The target was a DUF2249 domain-containing protein from Actinomycetes: MAVEPIELKTPDAAETKASGCACGHENTSEIVLDVRSIPHAIRHATIFGALGSIAPGFSLDIVADHNPLPLLAQLDEKQPGNFAVSYVTDGPDEWKVRFTRA

The starting antibody Fv, numbered sequentially along its heavy (H:) and light (L:) chains, was: VH: EVQLVQSGAEVKKPGESLKISCKGSGYNFNTGFLGWVRQMPGKGLEWMGMISPYYSFTYYSEKFKVQVTISADKSISTAYLQWSSLKASDTAMYYCARLPFYLDDDQDYWGQGTLVTVSS VL: DIVMTQTPLSLSVTPGQPASISCRSSQSLPEDFGYSLFHWYLQKPGQSPQLLIYEISNRASGVPDRFSGSGSGTDFTLKISRVEAEDVGVYYCMQMKQVPLTFGQGTKVEIK

The two are predicted to dock like this:
Amino acid sequence: MAVEPIELKTPDAAETKASGCACGHENTSEIVLDVRSIPHAIRHATIFGALGSIAPGFSLDIVADHNPLPLLAQLDEKQPGNFAVSYVTDGPDEWKVRFTRA
Amino acid sequence: EVQLVQSGAEVKKPGESLKISCKGSGYNFNTGFLGWVRQMPGKGLEWMGMISPYYSFTYYSEKFKVQVTISADKSISTAYLQWSSLKASDTAMYYCARLPFYLDDDQDYWGQGTLVTVSS
Amino acid sequence: DIVMTQTPLSLSVTPGQPASISCRSSQSLPEDFGYSLFHWYLQKPGQSPQLLIYEISNRASGVPDRFSGSGSGTDFTLKISRVEAEDVGVYYCMQMKQVPLTFGQGTKVEIK
């Protein structure tokens, strides 16, 4: 079983921004996985592998072309307590969902 | 056995508030999504919204977003549908339902329905 | 919103004859994460709705094999090979791909 690396940016880059910024989005080290480009045959395994590789306190943003409700349902059943979830972009054309490892 | 048990029928007047409930048992209430469906007398099914108790996300049909509040109390495995001011047009049967959202969930569960009658 | 359009809205069937109900979605319902979020429900008189066919073509537990579902993209079909008296009720298609979740208008099936 291999977990695919998802490190597009390192945690150190996320820590270079001053805390307390009013905009809250100046941390440029967010890891983004655009699943719209991933073939359907490997999409599920790629997403769960990427989520499993995130260190505590770090986040992965998943970008999809619709609200990934099946992913949310499956994640809360199979990995309860592992992630906090928030919507960064909530459609209608692009859905960006942030998963923060607890 | 999975059960969704709803609160009893309500007879109300326009302008009154109401909170109806849906208690789940026989499964982990915190998982998945629990939805509310309206059926007006003699009409079809309308999805109103749903809640993810685990993530505390609530999703609404735009039609119902300002008319009702959906909430849950995880400690007692109960979801709620709430009106601050009922209208006669709110007369309907209201179902709660756990709907299938992934491969291993080939069953759904529905409450027995709560009839709400709003008349002056 | 994804509009689900059922045809016919009413169907009167002689027992033992086949029946077919069509459902068209206003947008394509592609498979996502290995899931097809299109279902058929049956509401028998005086009862809560119940799942009949999930993910286009899979029969829910306890559903007889005279029920079958098919379709893809925007066009979906429910077939009953031989209608029986217990099949009376209102049939709904439903999409769960996109909020708001939406039902078709319903198809009332009755025995003549």

All structures and all changes in binding were computational predictions, and none was confirmed by measurement.

Round 1 tried H:p.Phe33Leu/H:p.Tyr59Pro/L:p.Phe33Tyr, and the predicted effect was strongly negative. Originally, H:Phe33 and H:Tyr59 both rested against target Leu69, H:Tyr59 hydrogen-bonded to target Tyr87, and L:Phe33 covered target Ile47, Pro68 and Leu71. The variant could not be placed reliably, so poorer coverage of these nonpolar patches was only a possible cause.

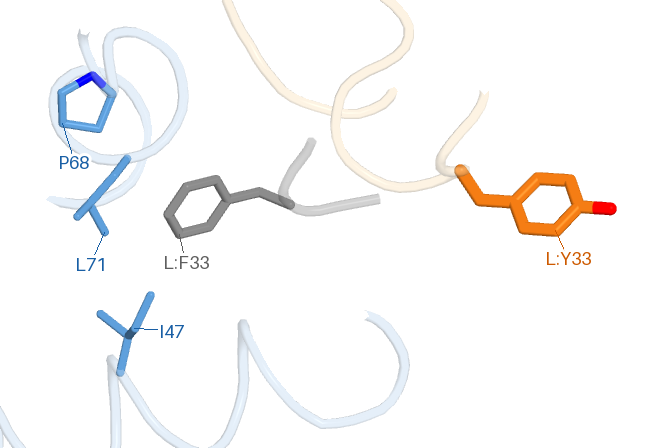
L:p.Phe33Tyr is overlaid on the earlier pose, with the old side chain gray, the new one orange, and target Ile47, Pro68 and Leu71 blue. These views use one predicted model apiece and draw its polar contacts as dashes; some don't hold up in repeat predictions, and the text doesn't count them.

Round 2 introduced H:p.Leu103Asp/L:p.Lys97Arg, which scored above the start and became the current lead. In CDR-L3, lysine had only grazed the target, whereas arginine formed a salt bridge with target Asp65 and hydrogen-bonded to target His66. Its broad, charged tip plausibly suited this loop, although the CDR-H3 substitution, which made no lasting contact, could have contributed indirectly.

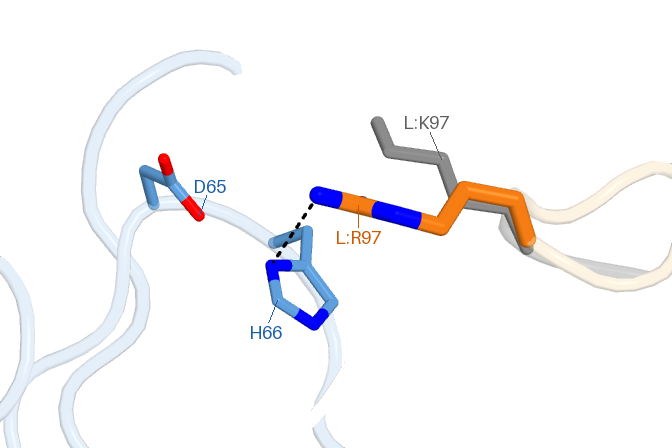
L:p.Lys97Arg is shown with target Asp65 and His66.

In round 3, L:p.Asp32Tyr/L:p.Leu37Gly was computed to be unfavorable. Within CDR-L1, tyrosine kept a hydrogen bond to target His66, now through the histidine's backbone, while glycine gave up leucine's contact with target Pro70. H:Tyr55 also lost a hydrogen bond to the backbone of target Leu72. Either loss may have mattered in this setting.

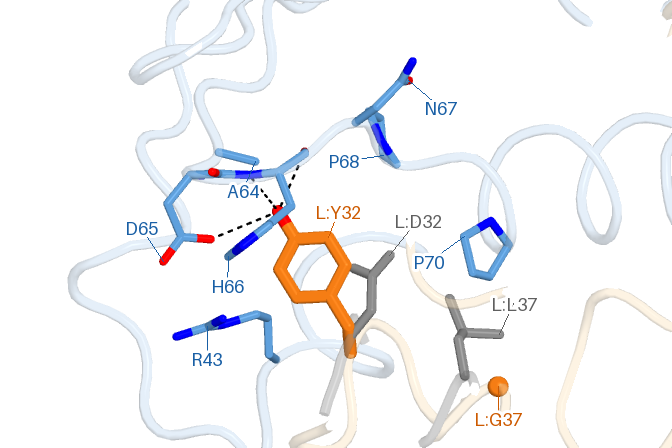
L:p.Asp32Tyr/L:p.Leu37Gly appears beside target His66, Asn67 and Pro70.

Round 4 combined H:p.Thr31Val/H:p.Phe57Ile/L:p.Asp32Tyr and scored far below the current lead. H:Thr31 had touched target Asp76, H:Phe57 had covered target Leu72, Val85 and Tyr87, and L:Asp32 had bonded to target His66. With no dependable model of the new complex, the contacts could not explain the drop.

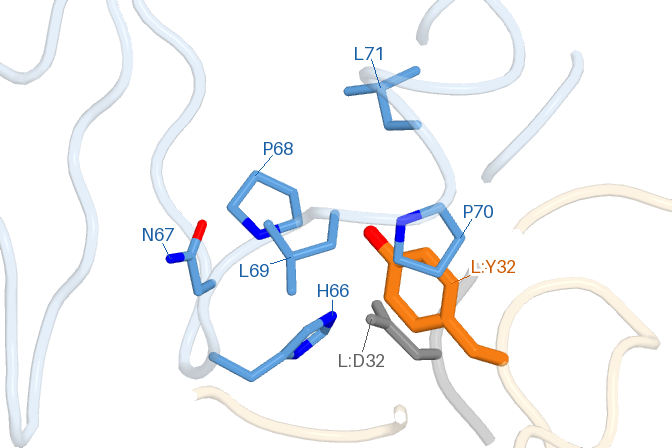
L:p.Asp32Tyr is shown with target His66 through Leu71.

For round 5, H:p.Phe33Met/H:p.Tyr54Leu/H:p.Tyr102Leu/L:p.Glu31Tyr was expected to hurt badly. The heavy-chain rings had lined the target helix from Leu69 to Glu77, while L:Glu31 had been peripheral. Leucines could not reproduce the tyrosines' hydrogen bonds to the target's Gly81 backbone and Glu77, but the new arrangement was too uncertain to assign blame.

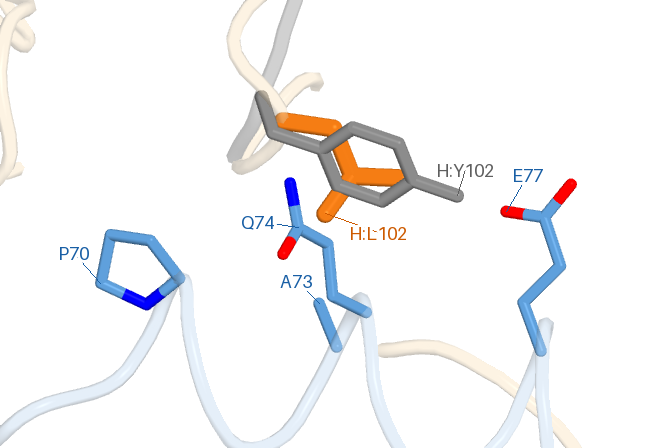
H:p.Tyr102Leu is overlaid on the earlier pose near target Ala73, Gln74 and Glu77.

Round 6 made H:p.Tyr55Phe/H:p.Tyr102Phe, with a negative predicted effect. Both rings, in CDR-H2 and CDR-H3, kept their packing. However, H:Phe55 lacked the hydrogen bonds to the target backbone at Leu72 and Asp76, and H:Phe102 lacked the one to target Glu77. This suggested that at least one hydroxyl had been useful against the partly polar helix.

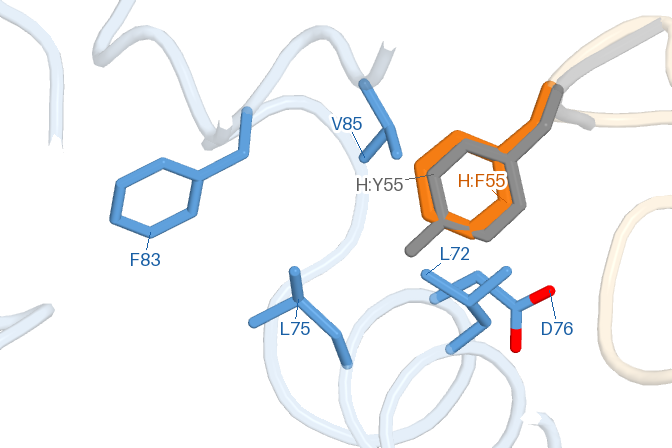
H:p.Tyr55Phe is drawn among target Leu72, Asp76 and Val85.

In round 7, H:p.Phe57Tyr/H:p.Tyr59Phe/L:p.Gly34Ser was computed to be highly unfavorable. It added a hydroxyl at a largely nonpolar CDR-H2 contact, removed the one that had bonded to target Tyr87, and enlarged a CDR-L1 glycine near target His40. Any of these might have been costly, but no trustworthy pose emerged.

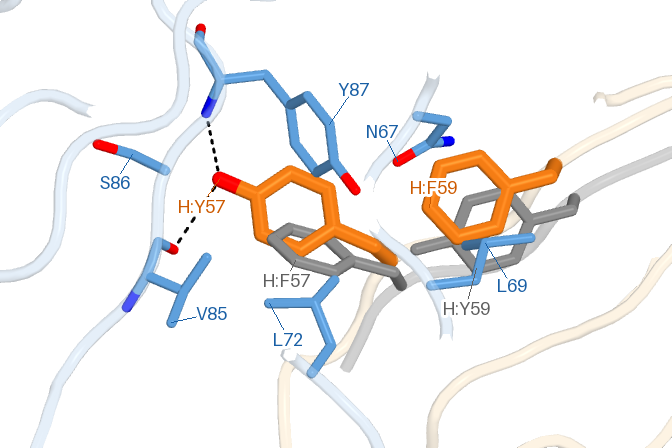
H:p.Phe57Tyr/H:p.Tyr59Phe appears with target Leu69, Leu72, Val85 and Tyr87.

Round 8 tested H:p.Thr31Val/H:p.Phe57Ile/H:p.Tyr102Thr; the predicted effect was positive, and all three were carried forward. H:Val31 in CDR-H1 reached target Glu77 as well as Asp76, and H:Ile57 retained target Val85 and Tyr87. H:Thr102, though much smaller than tyrosine, preserved both the helix packing and the hydrogen bond to target Glu77. The first two substitutions had also appeared in round 4, so their companions evidently mattered.

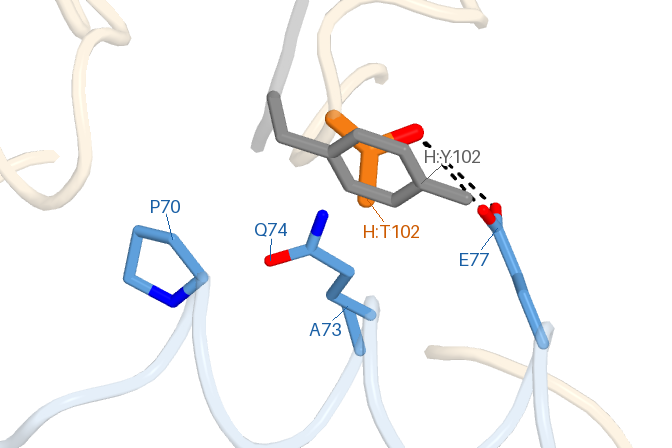
H:p.Tyr102Thr is shown against target Ala73, Gln74 and Glu77.

Round 9 brought H:p.Tyr54Gly/H:p.Tyr55His/L:p.Leu37Gly/L:p.Val99Ile, which was expected to help and became the current lead. H:His55 hydrogen-bonded to target Asp76 while staying against Val85, and the longer L:Ile99 in CDR-L3 settled onto target Leu69. The backbone of L:Phe33 also gained a bond to target Gln74. Together, these gains apparently outweighed the packing lost at both new glycines and at L:Arg97.

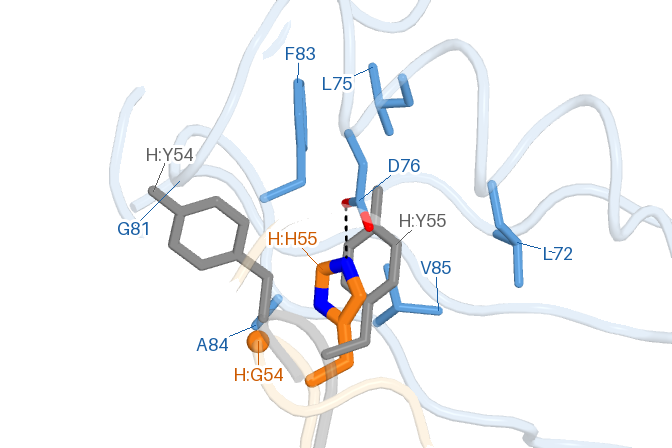
H:p.Tyr54Gly/H:p.Tyr55His is drawn with target Leu72, Asp76, Gly81 and Val85.

In round 10, H:p.His55Ile/H:p.Phe101Gln/H:p.Asp104Val scored far below the current lead. Isoleucine could not supply histidine's bond to target Asp76, and polar glutamine replaced a CDR-H3 ring lying on target Leu69. These costs may have exceeded any relief from removing a negative charge near target Glu77, though the variant's placement was unresolved.

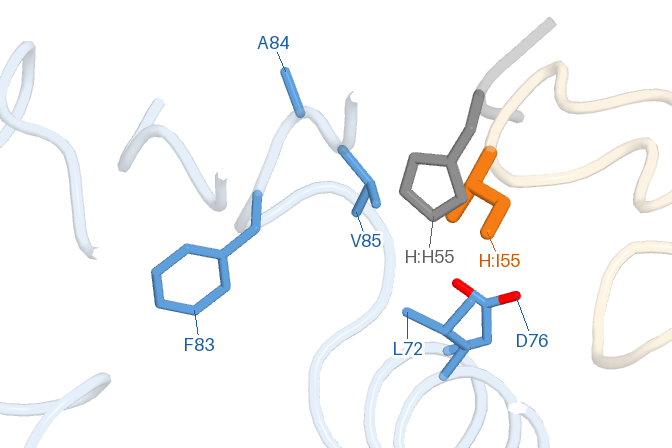
H:p.His55Ile appears near target Leu72, Asp76 and Val85.

Round 11 tried H:p.Val31Ile/H:p.Thr102Ile/L:p.Gln98Glu, which was computed to be roughly neutral and was not kept. H:Ile31 added contact with target Pro80 and H:Ile102 with target Glu77, but H:Phe33 lost target Ala73, perhaps canceling the gains. L:Glu98 made no lasting contact. A hydroxyl at H:102 thus seemed dispensable here.

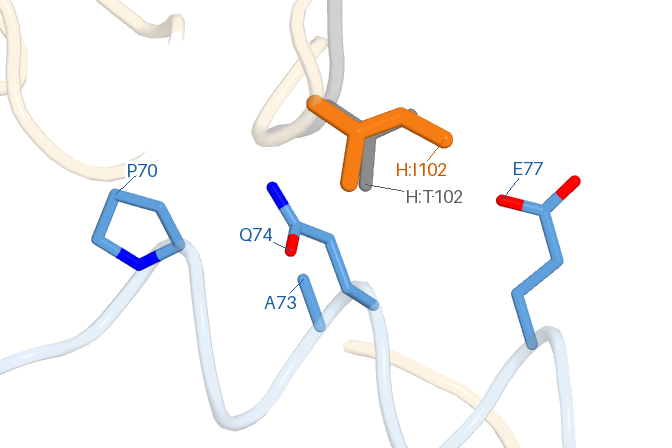
H:p.Thr102Ile is shown beside target Ala73, Gln74 and Glu77.

Round 12 paired H:p.His55Met/H:p.Phe101Val, and the predicted effect was sharply negative. Methionine packed more widely and made a backbone hydrogen bond with target Val85, but lost the bond to target Asp76. H:Val101 touched target Ala73 instead of Leu69, which also lost H:Phe33. Uncovering that leucine and leaving the aspartate without histidine were both plausible costs.

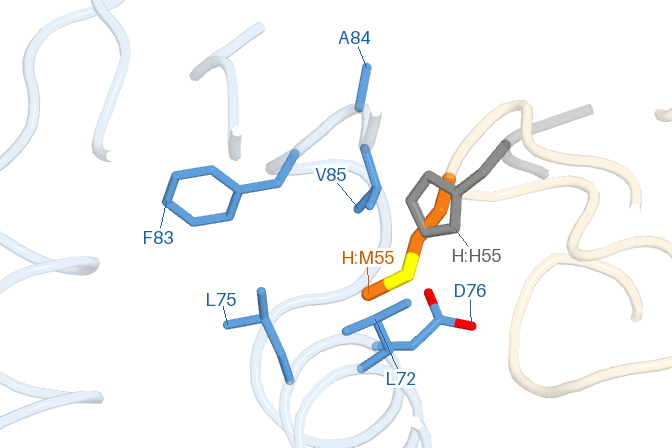
H:p.His55Met is drawn among target Leu72, Asp76 and Val85.

In round 13, H:p.Ile57Met/L:p.Tyr35Phe/L:p.Arg97Asp was expected to hurt. Direct contacts changed little: H:Met57 still met target Val85 and Tyr87, and L:Phe35 still met target Pro70. Electrostatics offered a possible explanation, since L:97 turned negative near the target loop bearing Asp65, and L:Asp32 now lay close to that same acid.

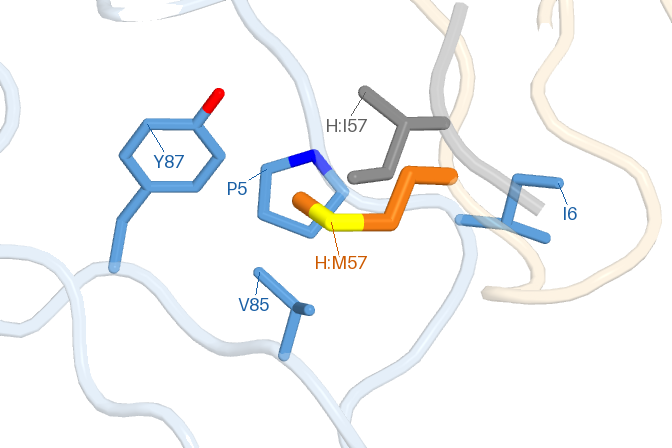
H:p.Ile57Met appears with target Pro5, Ile6, Val85 and Tyr87.

Round 14 introduced H:p.Thr102Asn/L:p.Phe33Val, computed to be very unfavorable. Asparagine lost threonine's packing against target Ala73 and Gln74. In CDR-L1, L:Phe33 had covered target His44, Ile47 and Leu71, whereas valine made only a backbone hydrogen bond to target His40. Valine was probably too short for that patch, although both substitutions shed contacts.

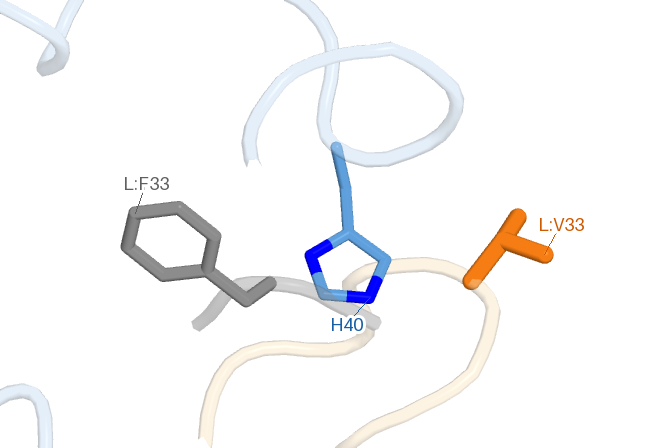
L:p.Phe33Val is shown near target His40, with the old binder overlaid on the new pose.

Round 15 combined H:p.Ser52Leu/H:p.Pro53Val/L:p.Asp32Tyr, which scored above the current lead and was kept. In CDR-H2, H:Leu52 reached target Leu72 where serine had only skimmed Asp76, while H:Val53 made no persistent contact. L:Tyr32 lay against target His66 and Pro70 and bonded to the His66 backbone. Because this tyrosine had featured in two unfavorable rounds, the new leucine contact was a tempting explanation, but it was never tested alone.

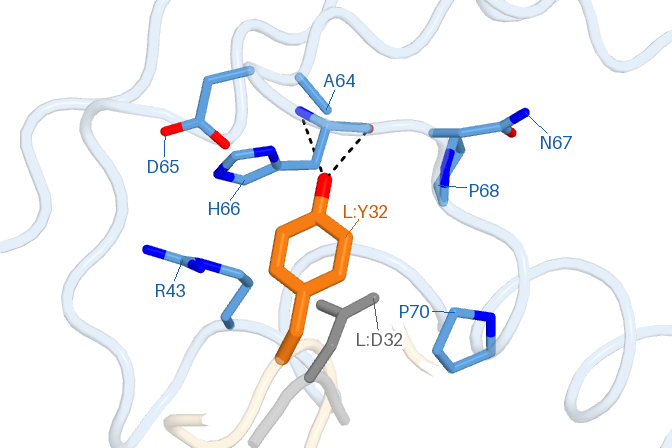
L:p.Asp32Tyr is drawn with target Asp65, His66 and Pro70.

The best design carried the substitutions of rounds 2, 8, 9 and 15, and its predicted binding scored far above the start: VH: EVQLVQSGAEVKKPGESLKISCKGSGYNFNVGFLGWVRQMPGKGLEWMGMILVGHSITYYSEKFKVQVTISADKSISTAYLQWSSLKASDTAMYYCARLPFTDDDDQDYWGQGTLVTVSS VL: DIVMTQTPLSLSVTPGQPASISCRSSQSLPEYFGYSGFHWYLQKPGQSPQLLIYEISNRASGVPDRFSGSGSGTDFTLKISRVEAEDVGVYYCMQMRQIPLTFGQGTKVEIK

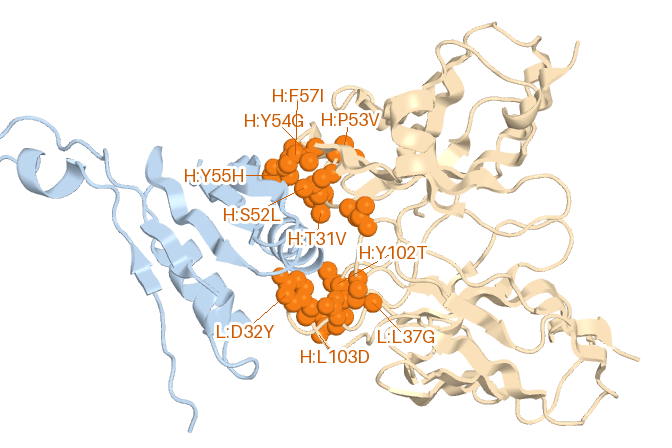
The whole final complex shows the target in pale blue, the binder in pale orange, and side chains that differ from the start as orange spheres.

Overall, the predictions favored hydrophobic coverage of target Leu69 by H:Phe33, H:Met50, H:Tyr59, H:Phe101 and L:Ile99, together with the ring of L:Phe33 on target Ile47 and Leu71. Aliphatic side chains suited H:52, against target Leu72, and H:57, against target Val85 and Tyr87. Around this core, the favored designs offered hydrogen bonds to target Asp76 from H:His55 and the H:Gly32 backbone, to target Tyr87 from H:Tyr59, and to target His66 from L:32. At H:102, a compact branched side chain on target Ala73 and Gln74 sufficed.

The predictions disfavored combinations that replaced the rings at H:33, H:101 or L:33 with nonaromatic side chains, removed side-chain hydrogen bonding at H:55 or H:59, or put an acid at L:97. Since every round changed several residues, these preferences remained inferences about each position in its context.